# Shaping a minibinder against the Lj965 prophage protein

The binder covers a mixed surface on the Lj965 prophage protein from Cytophagales: a helix near the start of the chain, side chains from two strands, and several further helices and loops. Hydrophobic and aromatic residues lie here alongside polar and charged ones.

The target, which may be one domain of the full protein: MSLAQTEAVQLFDLKKYQIDNLSVNFPLQGQSIEIELQNQGGRIRFIADIDNANEFVKKAKFQMRYKKVFSLRRLDLNGNHRNPPENAPSSLFEGYENYVFNKEDHIHFYIEGYGERWALPLAKFPEIGIKETDDLFEKMQKFFKYCNVEKLTVNKLLDL

The starting binder, with 63 residues and three helices: MSKKTKLVKKIYKMMIPFSPSKLEKIRKKVFGPNAGNNLHFYSIAQLEKMAEELEKLLEEIKK

The predicted pose of the binder on its target:
Amino acid sequence: MSLAQTEAVQLFDLKKYQIDNLSVNFPLQGQSIEIELQNQGGRIRFIADIDNANEFVKKAKFQMRYKKVFSLRRLDLNGNHRNPPENAPSSLFEGYENYVFNKEDHIHFYIEGYGERWALPLAKFPEIGIKETDDLFEKMQKFFKYCNVEKLTVNKLLDL
Amino acid sequence: MSKKTKLVKKIYKMMIPFSPSKLEKIRKKVFGPNAGNNLHFYSIAQLEKMAEELEKLLEEIKK
Repeated sequence: MSLAQTEAVQLFDLKKYQIDNLSVNFPLQGQSIEIELQNQGGRIRFIADIDNANEFVKKAKFQMRYKKVFSLRRLDLNGNHRNPPENAPSSLFEGYENYVFNKEDHIHFYIEGYGERWALPLAKFPEIGIKETDDLFEKMQKFFKYCNVEKLTVNKLLDL
Repeated sequence: MSKKTKLVKKIYKMMIPFSPSKLEKIRKKVFGPNAGNNLHFYSIAQLEKMAEELEKLLEEIKK
């Protein structure tokens, strides 16, 4: 199964709504949660992943998925990744071939033919408004706002 | 493939790094306050204006 790039861009652009509006807790270290979302008409389904599952290292991942298998965007905080060696998908990715993120915040993009393997540093996207001094819950909220999620009912817990 | 279809595909590739809220502002600036998300409904001239705005913004990010 493949997803055309124009479709991926259209899907990411859609406004997304939590299906059941039930309140869930932000995951403790060592845990992760999934929240089901839909577009306004309810015909298109997405999953917001909130992954705080590393028990020993302050790493986190926030992800927007379509049909459970397509990662449209993922924010990896303090993560490791190596970009593909060739075929930068646009001029913005030029110079990032083989780039290595080593404990560095970065965003993965769905690129047809590459899944979510292409990433860029979070620092290139100041308009998302994620600051180094934000706590993990604030970073999660800003990331999903960037993904066009209208509202998530996620409770902040102490000692994140 | 038609000239319009090629231009629409080009525009969608240019849109990849931008947030939905940024794209909404651009669409309203170029196509007006009631702009829809389906680019195939716009004229080639309107789509060329969209591409010009996106190219300007892409150059700012590359810096």

Nothing here is measured in a lab: the structures are predictions, and each effect is judged by the prediction model's score for the interface. Each mutant is made from, and compared with, the best design so far, called the working design. All replacements are in the binder.

## 1. What happens when Ser19 becomes isoleucine?

S19I is predicted to weaken binding greatly. Ser19 lies in the loop just before the binder's second helix and rests against the target's Tyr146. With isoleucine, the model cannot place the binder confidently. A bulky, branched side chain may not fit, or the serine hydroxyl may help cap the helix. Ser19 stays.

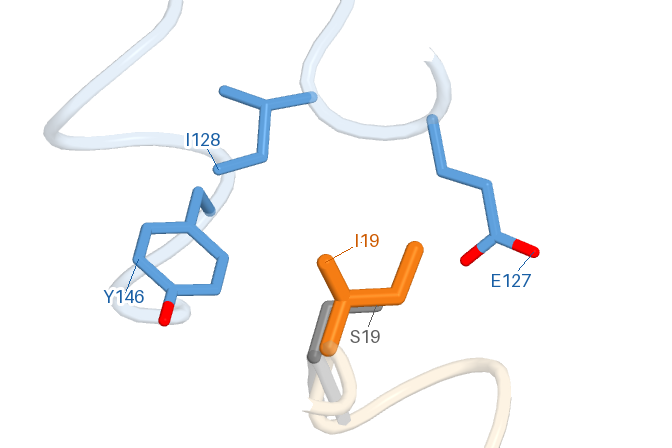
S19I beside the target's Glu127, Ile128 and Tyr146, with the old side chain gray, the new one orange and target residues blue. The close-ups each come from a single predicted structure, whose polar contacts are dashed; the text counts only contacts that most of the models share.

## 2. How does aspartate fare in place of Asn37?

N37D is inferior by the score. Asn37, in a binder loop, only grazes the target's Asp13. Aspartate has nearly the same shape but puts a negative charge close to that carboxylate, so repulsion is the likely cost. The replacement is dropped.

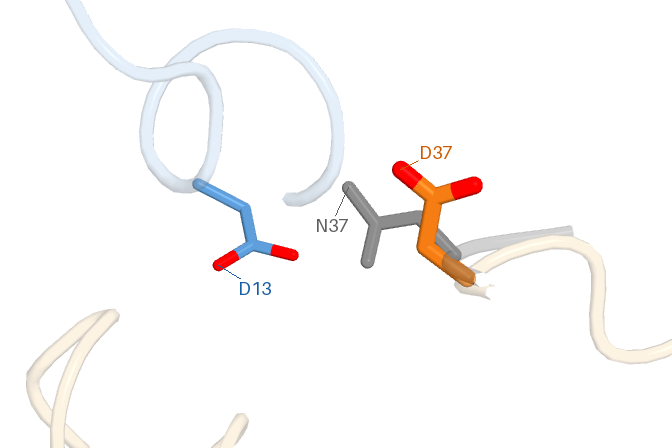
N37D near the target's Asp13.

## 3. What does alanine do at position 21?

S21A is predicted to improve binding and enters the working design. Neither residue makes lasting contact with the target from this spot in the second helix, so contacts do not explain the gain. Alanine favors helices more than serine does and may steady this part of the binder.

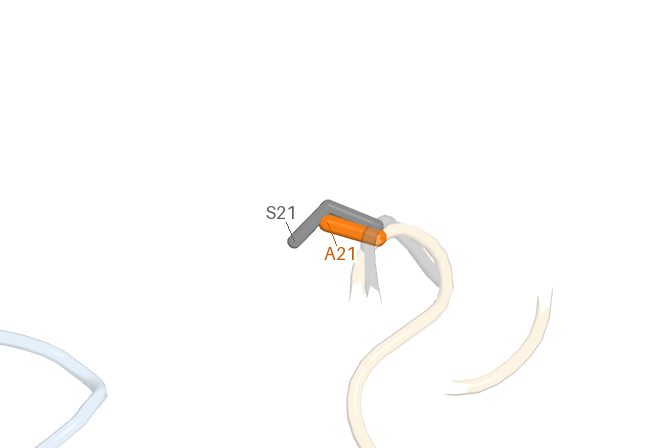
S21A, with no target residue close enough to draw.

## 4. Can histidine stand in for Tyr12?

Y12H is predicted to impair binding. From the binder's first helix, Tyr12 lies against the target's Thr6, Val9 and Gln10 and hydrogen-bonds to Gln10. Histidine reaches only Thr6, with which it forms a hydrogen bond. Although the binder's Ile61 gains contact with the target's Lys124, the smaller ring probably covers too little of the target helix. Tyr12 is kept.

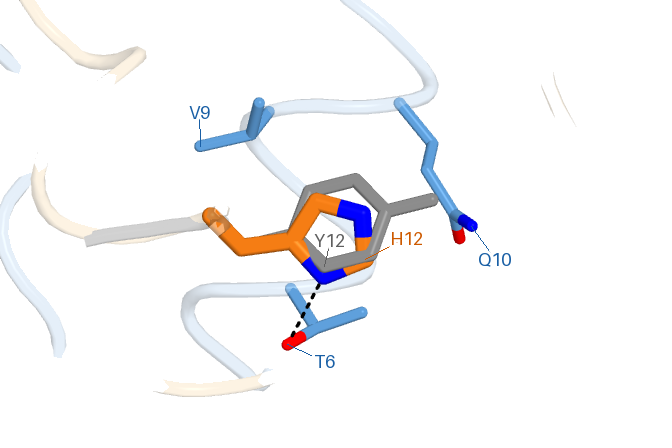
Y12H against the target's Thr6, Val9 and Gln10.

## 5. What follows from tyrosine at position 16?

I16Y is predicted to weaken binding. Ile16, at the end of the binder's first helix, nestles against the target's Gln5 and Ile111, and its backbone hydrogen-bonds to Arg73. Tyrosine keeps the Arg73 bond and the Ile111 contact, loses Gln5, adds Phe93 and Phe109, and hydrogen-bonds to Ser90.

Elsewhere, the binder's Ile61 meets the target's Phe125, and the backbone of the binder's Lys62 bonds to the target's Lys124. These added contacts do not account for the decline; perhaps the site suits isoleucine's compact shape. Ile16 stays.

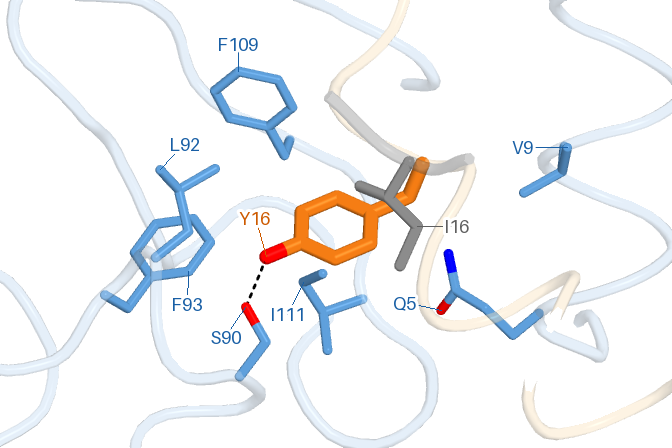
I16Y among the target's Gln5, Ser90, Phe93, Phe109 and Ile111.

## 6. What if Arg27 becomes threonine?

R27T is far inferior by the score. Arg27 reaches from the binder's second helix to form a salt bridge with the target's Asp13. Short, uncharged threonine makes no stable target contact, and a new contact between the binder's Ile61 and the target's Lys124 does not compensate. The charge pair appears to be important, and Arg27 is retained.

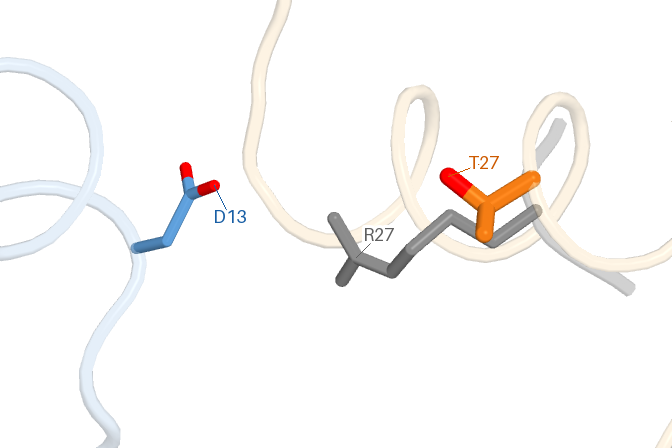
R27T near the target's Asp13.

## 7. How does glutamine compare with Tyr12?

Y12Q is predicted to impair binding severely. Tyrosine's contacts with the target's Thr6, Val9 and Gln10 give way to a complex with no reliable arrangement. Glutamine can form hydrogen bonds but has no ring. Together with the milder loss for histidine, this suggests that a broad aromatic face matters here. The working design keeps tyrosine.

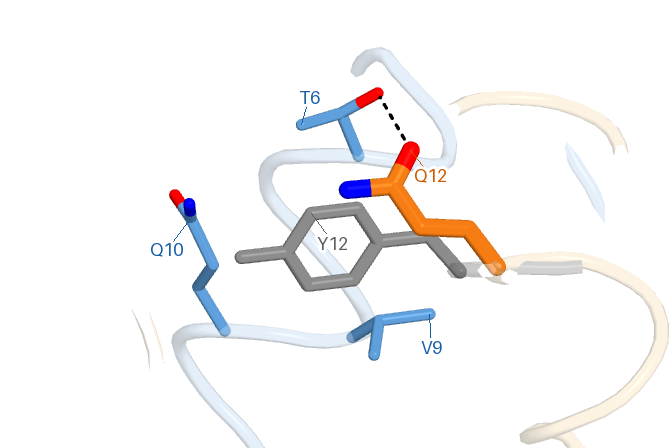
Y12Q against the target's Thr6, Val9 and Gln10.

## 8. What does arginine do in place of Asn37?

N37R is predicted to strengthen binding and joins S21A in the working design. Where asparagine hardly reaches the target's Asp13, the long, positive arginine forms a salt bridge with it. Negative aspartate does worse than neutral asparagine at this loop position and positive arginine does better, which points to charge as the cause.

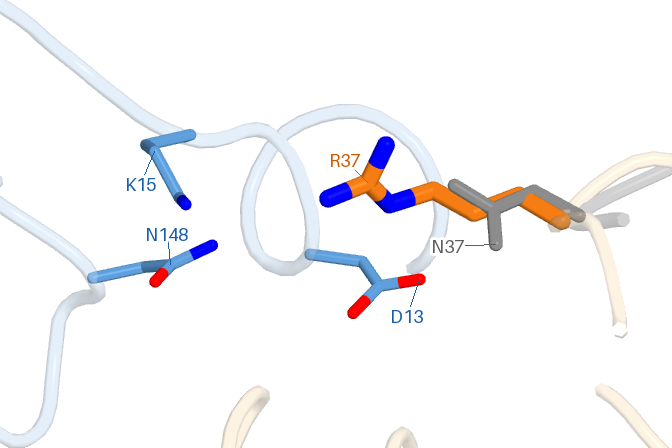
N37R near the target's Asp13, Lys15 and Asn148.

## 9. How does methionine fare at position 16?

I16M is inferior by the score. Methionine preserves the backbone bond to the target's Arg73 and the contact with Ile111, and trades Gln5 for Val9, Phe93 and Phe109. The binder's Tyr12 meanwhile loses its contact with the target's Val9. Like tyrosine, methionine touches more residues without benefit, so isoleucine's short, branched shape may fit better. Ile16 remains.

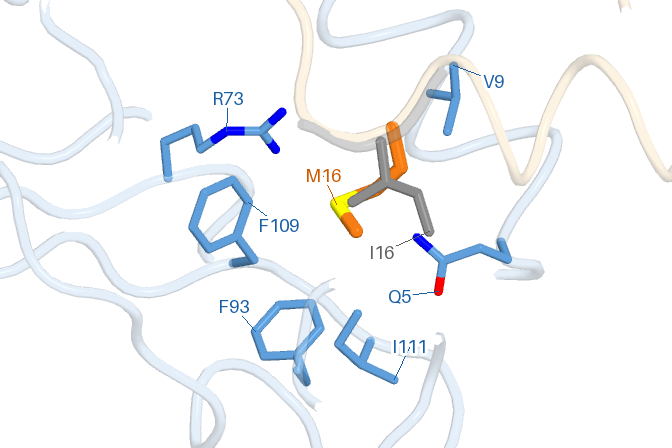
I16M among the target's Gln5, Val9, Arg73, Phe93, Phe109 and Ile111.

## 10. What happens when Phe41 becomes leucine?

F41L leaves predicted binding about the same. Neither side chain engages the target consistently from this binder loop, and both are hydrophobic, which may be why the exchange matters so little. The working design is unchanged.

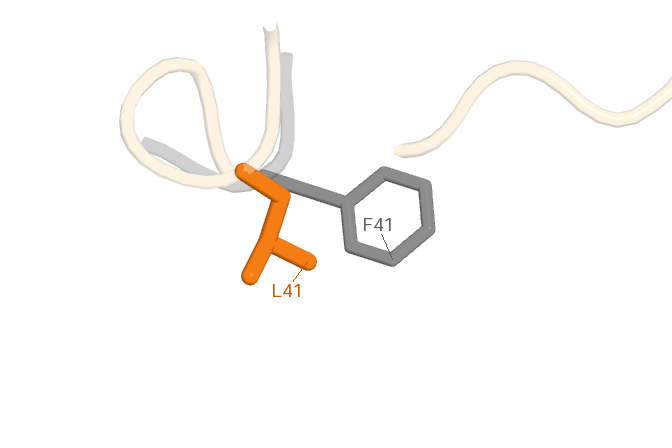
F41L, with no target residue within drawing range.

## 11. What do I16T, P17Y, S19L and R27Y do together?

This mutant is predicted to weaken binding drastically and is discarded. In the working design, Ile16 meets the target's Gln5, Ile111 and Arg73; Pro17, in the following loop, meets Leu92 and Phe125; Ser19 meets Tyr146; and Arg27 pairs with Asp13. The mutant has no dependable placement on the target. Changes at positions 19 and 27 are costly on their own, but the blame cannot be divided among these four replacements.

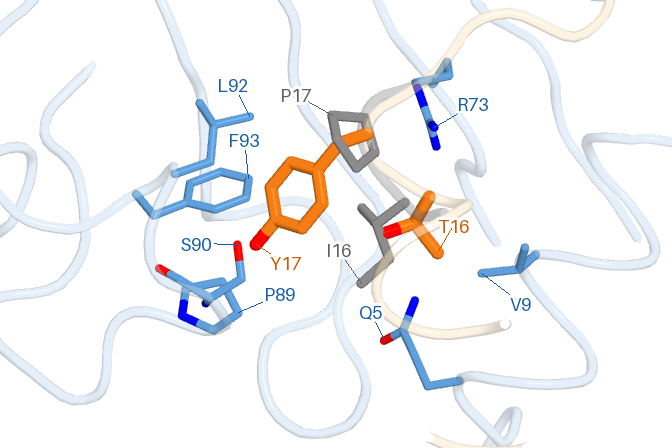
I16T and P17Y laid onto the earlier design's pose, near the target's Gln5, Val9, Arg73, Leu92 and Phe93.

## 12. How do L23V, R27H, I61L and K62R fare as a set?

The set is far inferior by the score, and none of it is kept. In the binder's second helix, Val23 skims the target's Asp13 as Leu23 does, while His27 loses the salt bridge to it. In the third helix, Leu61 preserves the contact with the target's Leu92 and the backbone bond to Lys124, and Arg62 still lies against Ser91 and Leu92. The missing salt bridge is the likeliest cause, given R27T, though this mutant does not isolate it.

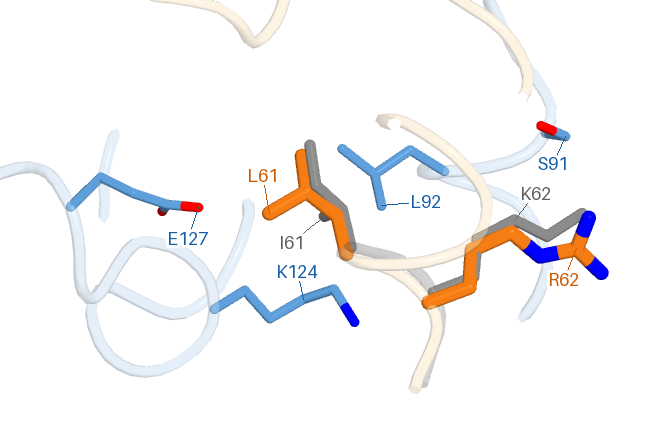
K62R and I61L beside the target's Ser91, Leu92, Lys124 and Glu127.

## 13. What does valine do in place of Ser19?

S19V is predicted to impair binding sharply. Serine sits against the target's Tyr146, whereas the valine mutant cannot be positioned with confidence. Valine is smaller than isoleucine, but both branch next to the backbone and lack a hydroxyl. Crowding or a lost helix cap could explain both results. Ser19 stays.

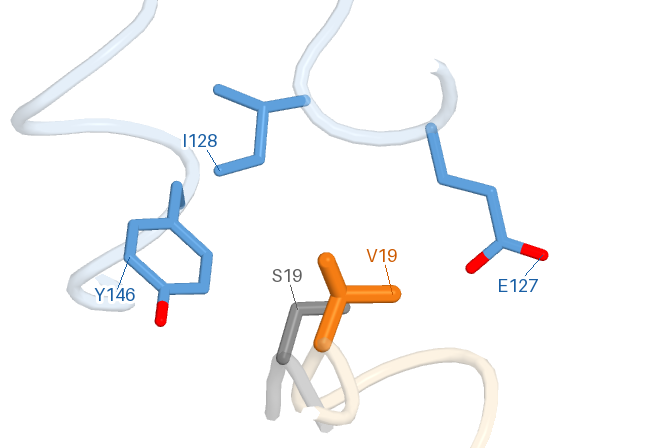
S19V beside the target's Glu127, Ile128 and Tyr146.

## 14. What if Phe18 becomes arginine?

F18R is predicted to weaken binding greatly and is dropped. Phe18 only brushes the target's Phe12 and Arg73, yet with arginine the modelled complex becomes uncertain. Such light contacts explain little. The ring may support the binder loop that presents Pro17 and Ser19, or a positive charge may be unwelcome near the target's Arg73.

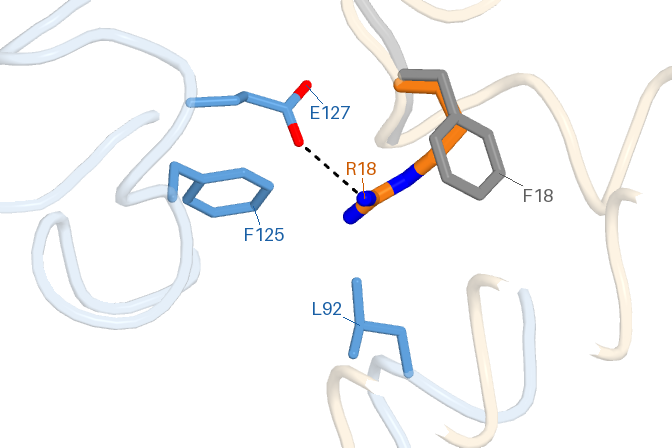
F18R near the target's Leu92, Phe125 and Glu127.

## 15. What comes of combining K22R, F41L, L58I and I61M?

The combination is superior by the score, and all four replacements enter the working design. In the binder's third helix, Met61 keeps isoleucine's contact with the target's Leu92 and backbone bond to Lys124, and also reaches Phe125. Ile58, in the same helix, now grazes the target's Ser91 and Leu92, and Arg22, in the second, grazes Glu127; neither predecessor makes steady contact. Leu41 stays clear of the target.

Flexible methionine may fill the hydrophobic patch more fully, but no single replacement can be credited.

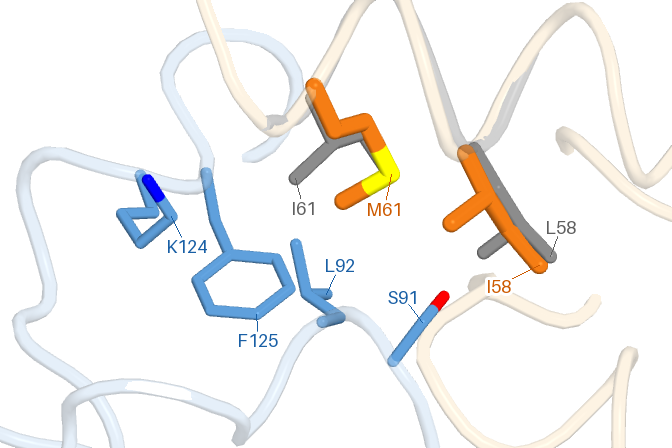
I61M and L58I beside the target's Ser91, Leu92, Lys124 and Phe125.

## 16. What is the joint effect of A21S, F31L, G36N and M61I?

Together they are predicted to impair binding, and the working design stands. The binder's positions 21 and 31, in the second helix, and 36, in a loop, have no lasting target contact before or after. Ile61 keeps the target's Leu92 and the backbone bond to Lys124, but leans on Lys124 instead of Phe125. That shift may contribute, as may undoing the helpful S21A; the effects cannot be separated.

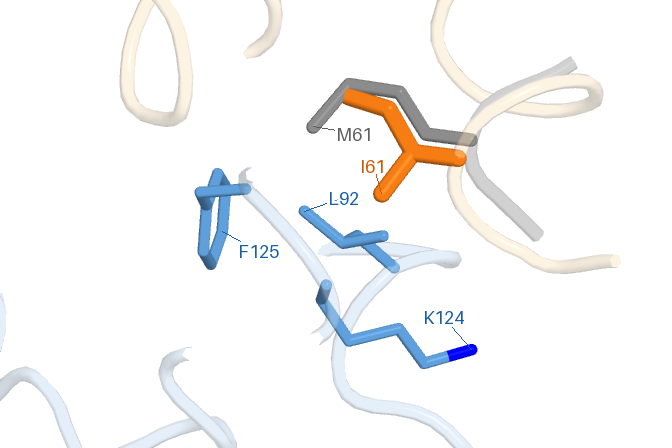
M61I beside the target's Leu92, Lys124 and Phe125.

## 17. How does lysine compare with Pro20?

P20K is far inferior by the score. Pro20 opens the binder's second helix and fits against the target's Phe12, Asp13 and Asn148. With lysine, no trustworthy complex emerges, despite the nearby negative charge. Proline's compact, rigid ring probably provides both a close fit and the local backbone shape. Pro20 is kept.

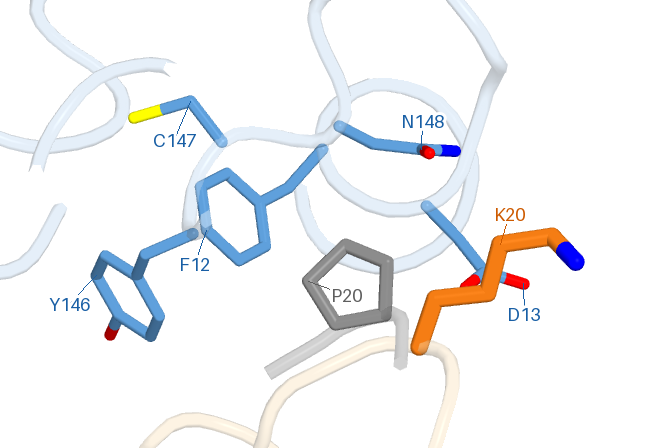
P20K among the target's Phe12, Asp13, Tyr146, Cys147 and Asn148.

## What the target wants from a binder

The best design overall is mutant 15, which carries S21A, K22R, N37R, F41L, L58I and I61M. It is far superior to the start by the score, and its interface is predicted with confidence.

Its sequence: MSKKTKLVKKIYKMMIPFSPARLEKIRKKVFGPNAGRNLHLYSIAQLEKMAEELEKLIEEMKK

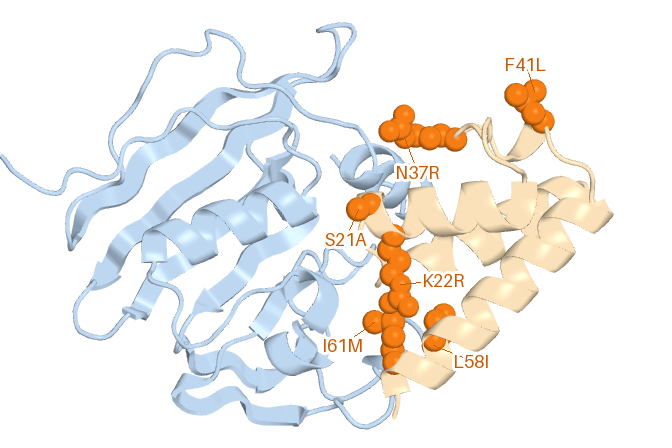
The whole final complex, with the target pale blue, the binder pale orange and side chains that differ from the start as orange spheres.

The predictions favor long, positive side chains around the target's Asp13, supplied by the binder's Arg27 and Arg37. They favor tyrosine at binder position 12, spanning the target's Thr6, Val9 and Gln10, with the binder's Met15 also against Val9. At position 16 they prefer isoleucine, which in the final complex meets the target's Gln5, Phe109 and Ile111 and bonds to Arg73 through its backbone.

The binder's next stretch appears especially sensitive: the predictions favor keeping Phe18, a small serine at 19 against the target's Tyr146, and a rigid proline at 20, followed by alanine. The target's Leu92 is covered by the binder's Pro17, Met61 and Lys62. Met61 also reaches the target's Phe125, though its benefit is seen only alongside other replacements.

In the binder, the predictions argue against negative charge at 37, losing the salt bridge at 27, smaller polar residues at 12, longer side chains at 16, branched hydrophobic ones at 19, and long, charged ones at 18 or 20.